The starting design is a 67-residue minibinder modelled against the transcriptional regulator MraZ from Bacillota. It lays its second helix across strands and loops of the target, reaching to the start of a target helix, while its first helix touches the edge of the site.

Target sequence: MFFGEYRHNMDTKGRLSIPSKMRNQCGSLVYVTRGNEGCLNVYNEEGWNAYYQGLAQLSQRKKEARKFLRLVQSKTHDIEFDKTGRINIPADLRSLAGLEKECVIIGVGDHMEIWNQQKWESYYEENDADFDELSEMLEEE

Starting binder sequence: GSQEVQNVVDAISDDTDEEDLEFLLEAFARDYLQEQGEGGYVSKEELAERKEFYRQKLLEARAARNQ

Backbone model:
């Protein structure tokens, strides 16, 4: 289970360290793909298989899910950790997420997200005040 | 403790150039400090101290291998 918020700098070659607490829940590689709101999603093998299978089932029945699966899958990379625990993020994914030197890595349960730090701070600040309201909306059955 | 330091020393090869070394020392220091501290905040002073600590341990290990 991935949780927490961690700050790391990406180097000029696009390499970003993954926190050891998160890396210890991964095998030798991660699956990196486009996320919502301009982040990257980062999955271990288990999380990726579950995500893909859910989306693949929907794509059998729904044209829009099939379109989405193609957009996601065509930009998915399996990336090995180096000896120092870094992943080399491909340039196309760095561009899609607007990644710069300062990055934030968050856990969201079954996967991690990599954000441009300023984008993440803006997102959190804009939505932090809504916490109680969001919680109440999700509790109702 | 000493295993965490040994893991850092073992991960950084002797032929790592200075630019890459600086990024690696910072990454290891941030990883350590974020585990010890409150979430993502890392003091500049603590970061500099931990980076220098790892650098000295790395130099000691390299010197020992050249004996």
């Amino acid at each position: 289970m991935f949780f927490g918020e961690y700050r790391h700098n990406m180097d000029t070659k696009g390499r970003l360290s993954i926190p050891s607490k998160m890396r210890n829940q991964c095998g030798s590689l991660v699956y990196v793909t486009r996320g919502n709101e301009g982040c990257l999603n980062v999955y271990n093998e288990e999380g990726w298989n579950a995500y893909y299978q859910g989306l693949a089932q929907l794509s059998q029945r729904k044209k829009e899910a099939r379109k989405f699966l193609r957009l996601v899958q065509s930009k998915t990379h399996d990336i090995e950790f180096d000896k120092t625990g870094r992943i080399n993020i491909p340039a196309d994914l760095r561009s899609l997420a607007g990644l710069e030197k300062e990055c934030v890595i968050i856990g969201v349960g079954d996967h991690m997200e990599i954000w441009n730090q300023q984008k993440w701070e803006s997102y959190y600040e804009e939505n932090d005040a809504d916490f109680d309201e969001l919680s109440e909306m999700l509790e109702e059955e | 403790g000493s295993q965490e330091v040994q893991n850092v020393v073992d991960a950084i090869s002797d032929d790592t150039d200075e630019e890459d070394l600086e990024f690696l020392l910072e990454a290891f220091a941030r990883d350590y400090l974020q585990e010890q501290g409150e979430g993502g905040y890392v003091s500049k002073e603590e970061l500099a101290e931990r980076k220098e600590f790892y650098r000295q341990k790395l130099l000691e290990a390299r010197a020992a291998r050249n004996q």

Every structure and binding outcome described here comes from computation, and none has been measured.

At one end of binder helix 2, Asp20 forms salt bridges with target Arg15 and Arg86, and Phe23 rests against target Asp11 and Lys101. Binder Leu24 and Phe28, with Ala11 from helix 1, gather around target Thr84, and Leu24 also meets target Arg86. Binder Glu26, Arg30 and Gln34 follow the target strand from Tyr6 to Asn9. At the far end, binder Asp31 hydrogen-bonds to target Ser20, and binder Glu35 lies against target Lys21.

Round 1 tests Asp20→Glu, and the binder is predicted to bind the target about as well as before. The longer side chain keeps the salt bridges to target Arg15 and Arg86 and no longer sits close to the like charge of target Asp11. Elsewhere, binder Glu35 loses its contact with target Lys21. Either acid appears to suit the arginines, and the starting design is kept.

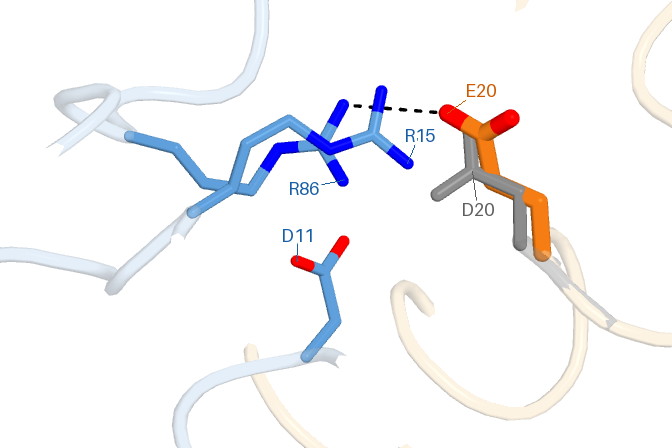
Asp20→Glu beside target Asp11, Arg15 and Arg86, with the old side chain in gray, the new one in orange and target residues in blue. These views use one predicted model apiece and draw its polar contacts as dashes; the text follows the consensus of the predictions, so the two can differ.

In round 2, the predicted effect of Ala27→Leu on affinity is strongly detrimental. Ala27, in the middle of binder helix 2, only grazes target His8 and Ser17, and with leucine the binder has no reliable placement. A branched, nonpolar side chain may be a poor match for this polar spot. The change is dropped.

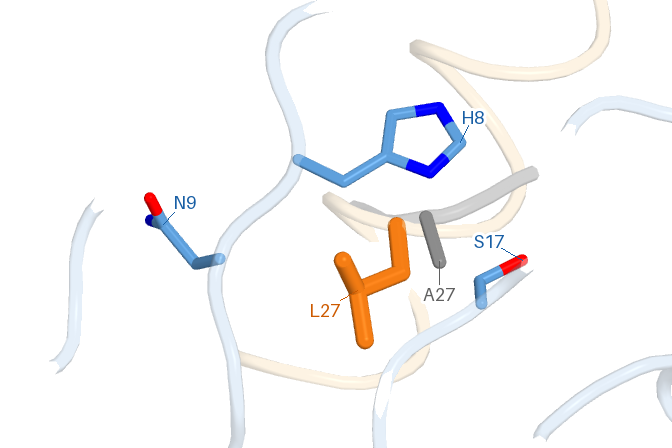
Ala27→Leu with target His8, Asn9 and Ser17.

Round 3 combines Asp20→Trp, Leu24→Asp and Gly39→Asn, and predicted binding worsens sharply. No dependable complex emerges. The binder gives up the acid that pairs with target Arg15 and Arg86, and trades the leucine covering target Thr84 and Arg86 for a short, charged residue. Binder Gly39 lies in a loop without lasting target contact, so the other two changes are likelier causes, though their effects cannot be separated here. None is kept.

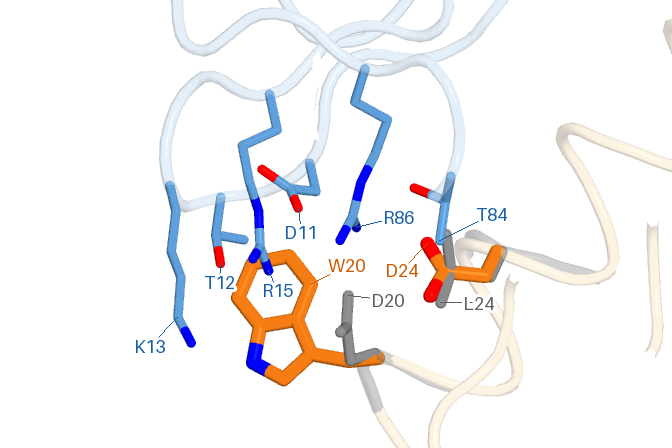
Asp20→Trp and Leu24→Asp, overlaid on the earlier design's pose, near target Asp11, Arg15, Thr84 and Arg86.

Upon Asp20→Ala, Phe23→Val and Asp31→Ile in round 4, the complex is expected to form far less readily. The variant cannot be placed with confidence. Alanine cannot form salt bridges with the target arginines, valine offers less surface than phenylalanine, and the isoleucine side chain cannot hydrogen-bond to target Ser20. Losing polar anchors at both ends of the helix is a plausible explanation, but no single change is isolated. The starting design stands.

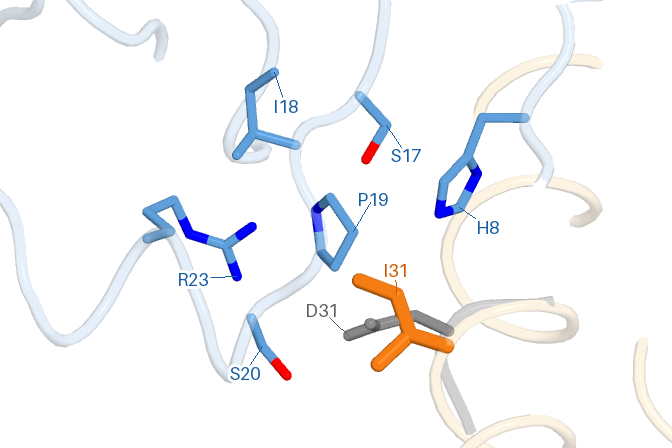
Asp31→Ile, overlaid on the earlier design's pose, among target residues including His8, Ser17, Pro19 and Ser20.

Round 5 introduces Arg30→Gln, which is predicted to make the binder bind the target better. Arginine at this helix 2 position leans on target His8. Glutamine preserves that contact and adds a hydrogen bond to the backbone of target Arg7. Its amide can both donate and accept hydrogen bonds, which probably suits the accessible backbone of this strand. The variant becomes the best design so far.

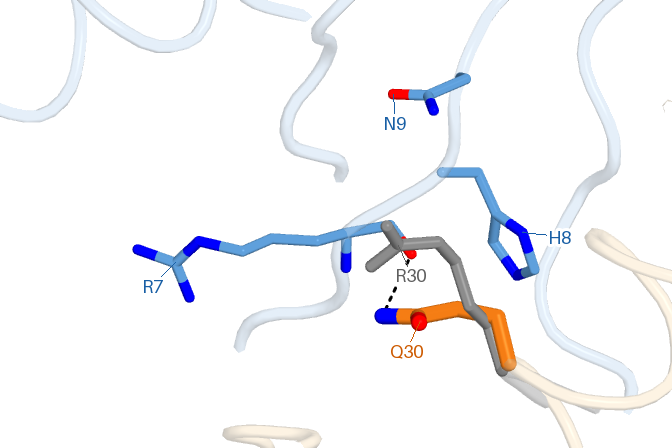
Arg30→Gln alongside target Arg7, His8 and Asn9.

In round 6, the computed effect of Asp31→Thr on affinity is severely detrimental. Binder Asp31 sits against target Pro19 and Ser20 and hydrogen-bonds to both the backbone and the side chain of Ser20, whereas the threonine variant finds no well-defined position. A carboxylate is a good partner for the free backbone NH groups at the start of a helix, where Ser20 lies, and a neutral, β-branched threonine probably cannot fill that role. Asp31 stays.

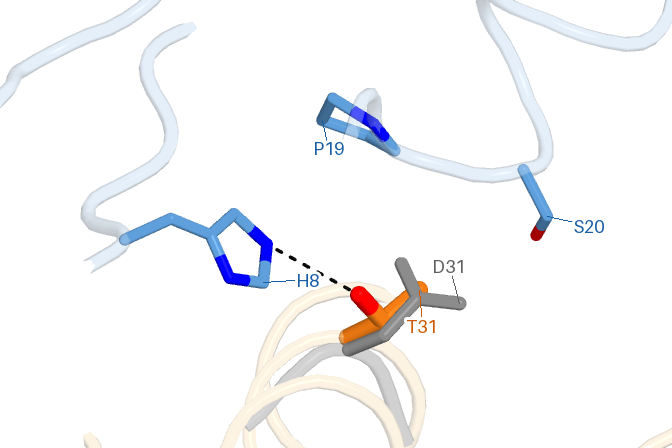
Asp31→Thr with target His8, Pro19 and Ser20.

With Gly1→Ser in round 7, modelled binding holds at about the same level. This residue is at the binder's N-terminus, and neither glycine nor serine makes persistent contact with the target, consistent with the neutral result. The change is not carried forward.

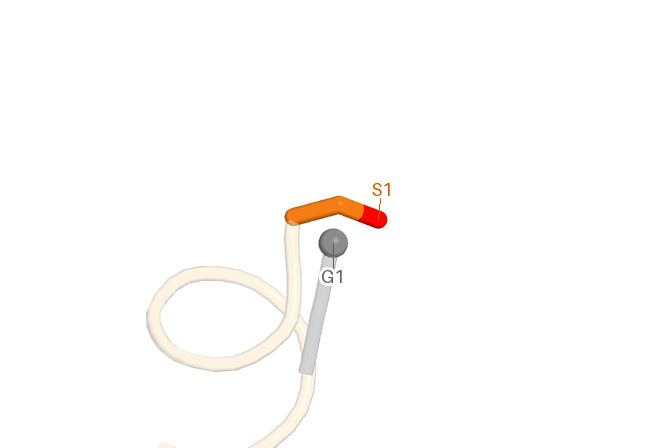
Gly1→Ser, with no target residue near enough to be drawn.

Upon Ser13→Thr, Phe23→Arg and Glu35→Asp in round 8, the complex is predicted to form much less readily. Its arrangement becomes uncertain. In the best design so far, binder Ser13 in helix 1 has no stable partner on the target, Phe23 lies on target Asp11, and Glu35 lies on target Lys21. An arginine at position 23 might be repelled by nearby target Lys13, Arg15 and Arg86, and the shorter Asp35 might not reach Lys21. The cause is unresolved, and all three changes are discarded.

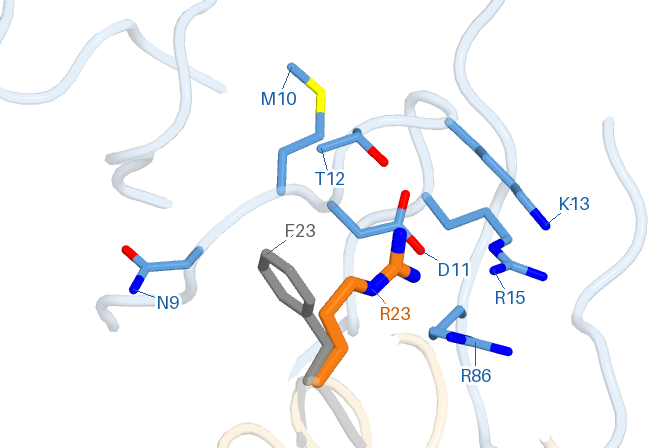
Phe23→Arg, overlaid on the earlier design's pose, near target residues including Asp11, Lys13, Arg15 and Arg86.

Round 9 tests Asp20→Trp alone, and the binder is expected to bind the target far worse. The acid that bridges to target Arg15 and Arg86 gives way to a bulky, uncharged ring system, and no convincing complex results. This change could therefore have been enough to cause the loss in round 3. Since glutamate is tolerated here, the position seems to need negative charge, although tryptophan's size may also matter. Asp20 is retained.

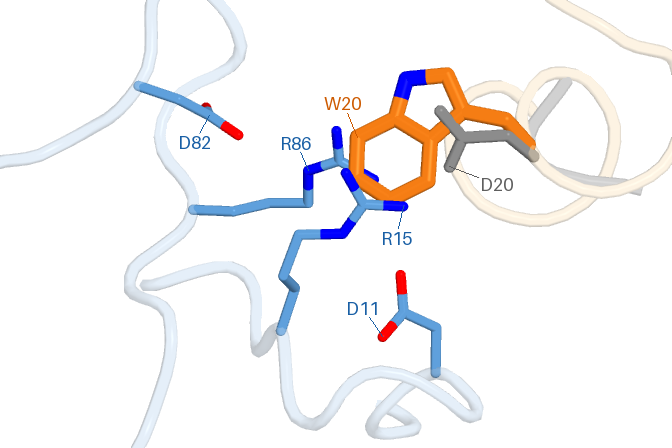
Asp20→Trp, overlaid on the earlier design's pose, with target Asp11, Arg15, Asp82 and Arg86.

In round 10, the expected effect of Ala11→Thr on affinity is strongly detrimental. From binder helix 1, both residues touch target Thr84, and binder Phe23 even gains a contact with target Met10. The contacts do not explain so large a loss. Alanine is kept.

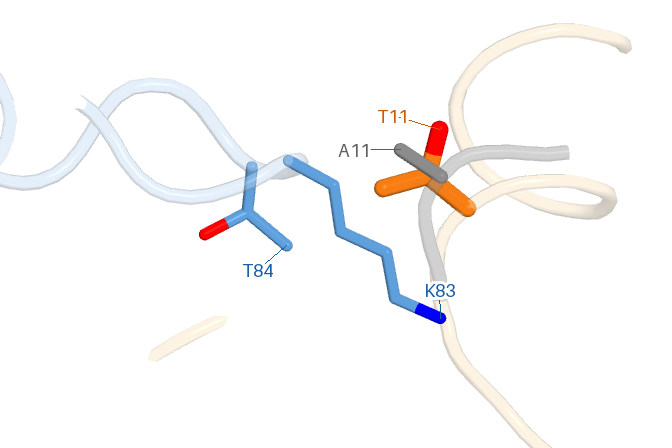
Ala11→Thr next to target Lys83 and Thr84.

With Ala27→Glu in round 11, predicted binding improves. Where alanine hardly reaches the target, glutamate hydrogen-bonds to target His8 and to the backbone of target Asn9, and also rests against Asn9. Binder Phe23 gains contact with target Asn9 and Met10, and binder Gln34 gains a hydrogen bond to target His8. Set beside the leucine of round 2, this suggests that the site accepts a longer side chain when its tip can pair with the strand's hydrogen-bond donors. The best design so far now carries Glu27 and Gln30.

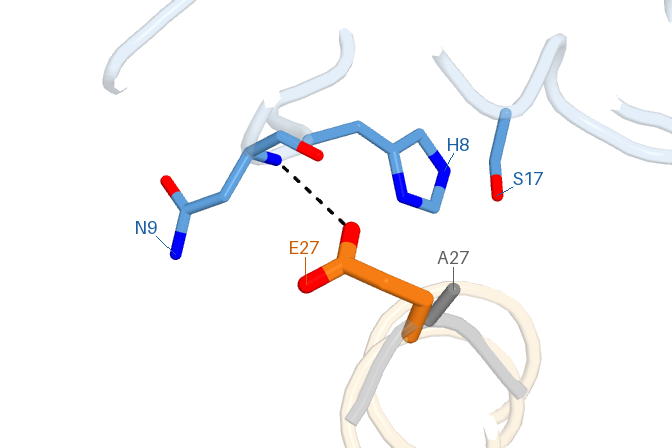
Ala27→Glu with target His8, Asn9 and Ser17.

Upon Asp15→Val, Gln30→Arg and Glu35→Asn in round 12, the complex is predicted to form more readily. Val15, in a binder loop, brushes target Thr84, where aspartate had no regular contact. The restored Arg30 lies along target Arg7 and His8 but lacks glutamine's backbone hydrogen bond. Binder Glu35, which by this stage hydrogen-bonds to target Tyr6 and forms a salt bridge with target Lys21, is replaced by an asparagine that hydrogen-bonds to target Ser20 and still touches Lys21.

Elsewhere, binder Asp14 gains a salt bridge to target Lys83, binder Ala11 leaves target Thr84, and binder Gln34 exchanges its hydrogen bond to target His8 for contact with target Arg7. The gain belongs to the combination and does not show that arginine is preferable at position 30, where glutamine did better in the direct comparison. All three changes are carried forward.

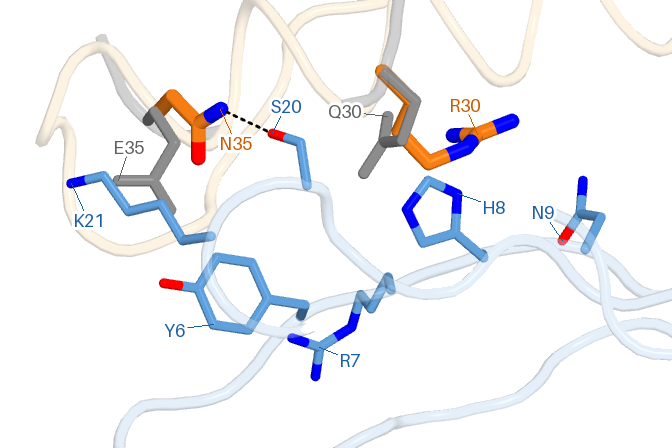
Glu35→Asn and Gln30→Arg with target Tyr6, Arg7, His8, Asn9, Ser20 and Lys21.

Round 13 introduces Glu27→Gln, which is predicted to make the binder bind the target much worse. The hydrogen bonds to target His8 and Asn9 disappear. Glutamine instead lies against target Ser17 and Arg86 and hydrogen-bonds to the backbone of target Thr84, while binder Arg30 loses contact with target Arg7. Because the two side chains are nearly the same size, the carboxylate itself appears to be what engages the strand. The change is rejected.

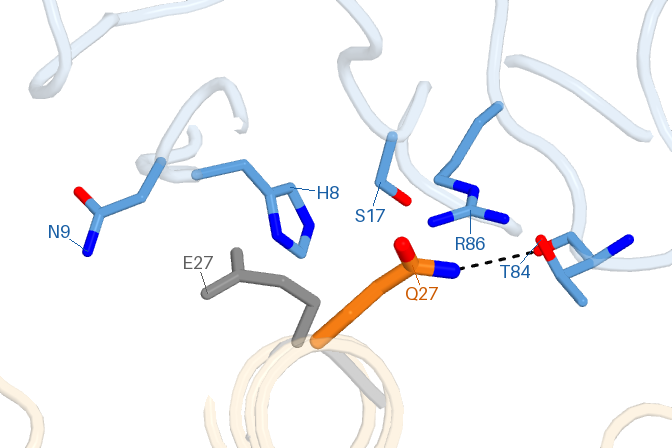
Glu27→Gln among target His8, Asn9, Ser17, Thr84 and Arg86.

In round 14, the modelled effect of Glu27→Ser on affinity is heavily detrimental. Serine hydrogen-bonds to target Ser17 but seems too short to reproduce glutamate's bonds to His8 and Asn9. Binder Glu26 picks up a hydrogen bond to target Asn9 and binder Ala11 returns to target Thr84, while binder Arg30 again parts from target Arg7. The new contacts apparently do not compensate, and Glu27 remains.

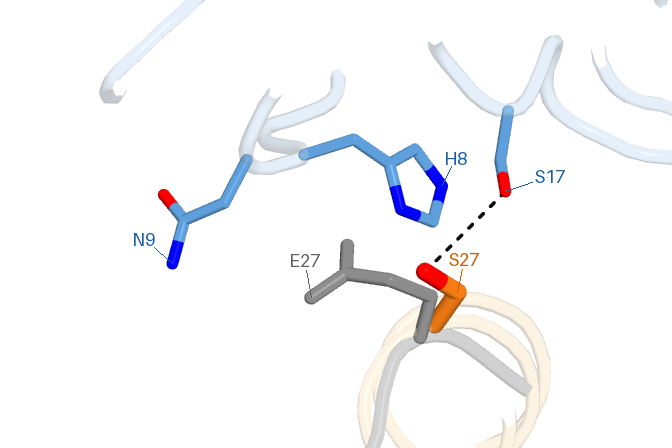
Glu27→Ser with target His8, Asn9 and Ser17.

With Phe23→Asp, Asp31→Asn and Asn35→Glu in round 15, computed binding worsens. At binder position 23, a ring spread over target Asn9, Met10 and Asp11 becomes a negative charge close to that of Asp11. Binder Asn31 keeps the hydrogen bonds to target Ser20 but fits against it less snugly, and binder Glu35 still touches target Lys21 but loses the bond to Ser20. Lost packing and charge repulsion at position 23 plausibly contribute, though the other changes may too. None is adopted.

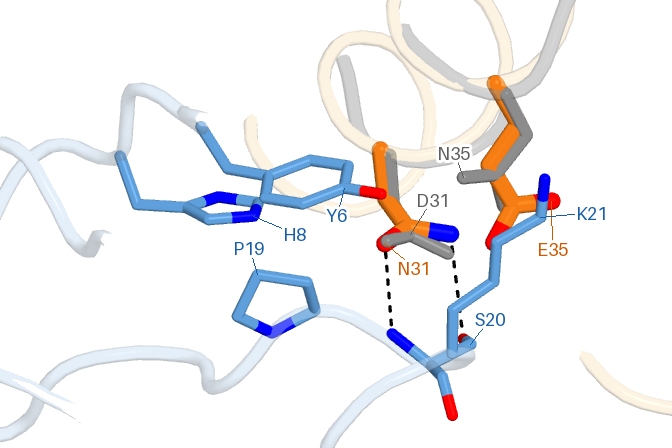
Asp31→Asn and Asn35→Glu with target Tyr6, His8, Pro19, Ser20 and Lys21.

Upon Gln34→Val in round 16, the complex is expected to form far less readily. Gln34, on binder helix 2, lies against target Tyr6 and Arg7 and hydrogen-bonds to the Arg7 backbone, whereas the valine variant has no trustworthy position on the target. Valine is shorter, has no polar group and is less favorable in a helix, any of which could account for the loss. Gln34 is kept.

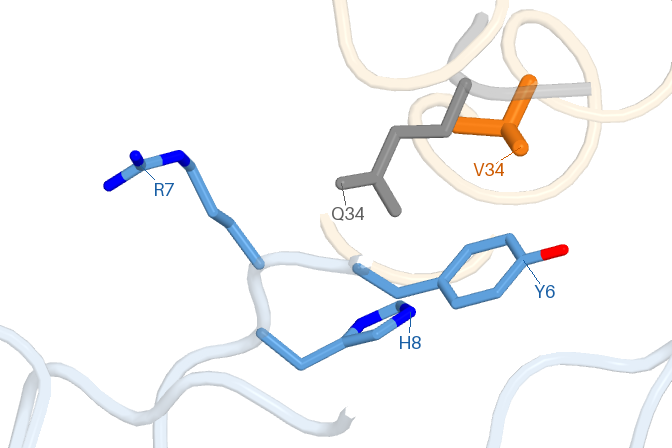
Gln34→Val beside target Tyr6, Arg7 and His8.

The best design overall is the one from round 12, which has a confidently modelled interface and is predicted to bind far better than the starting design. It differs from the start by Asp15→Val, Ala27→Glu and Glu35→Asn, position 30 having returned to arginine.

Final binder sequence: GSQEVQNVVDAISDVTDEEDLEFLLEEFARDYLQNQGEGGYVSKEELAERKEFYRQKLLEARAARNQ

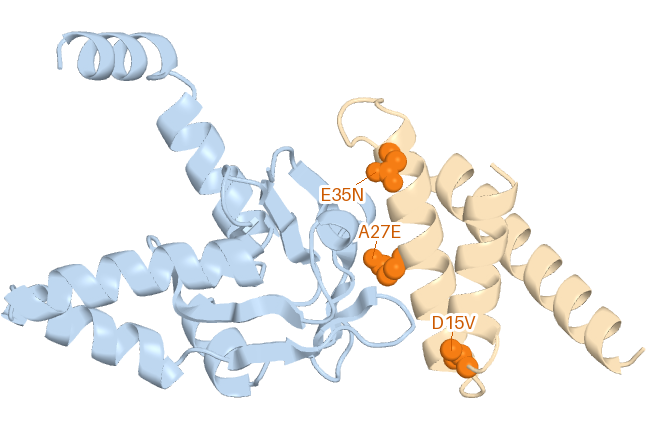
The whole final complex, with the target in pale blue, the binder in pale orange and the side chains that differ from the start as orange spheres.

For this target, the predictions favor a helix with polar anchors along its length. On the binder, these are an acid at position 20 facing target Arg15 and Arg86, glutamate at 27 bonding to target His8 and the Asn9 backbone, aspartate at 31 on target Ser20, and glutamine at 34 reaching the backbone of target Arg7. Binder Phe23, Leu24 and Phe28 supply nonpolar packing over target Asn9 to Asp11, Thr84 and Arg86, although the first two are changed only in combinations and Phe28 is untested. Binder position 30 accommodates glutamine or arginine. Val15 and Asn35 are favored as part of a set that also brings binder Asp14 to target Lys83.

The predictions disfavor tryptophan at binder position 20, leucine, glutamine or serine at 27, threonine at 11 or 31, and valine at 34. Less certainly, they also argue against charged residues at 23 and 24. Overall, they favor side chains with the length and polarity to reach the target's arginines and exposed backbone, with the neighboring nonpolar packing left intact.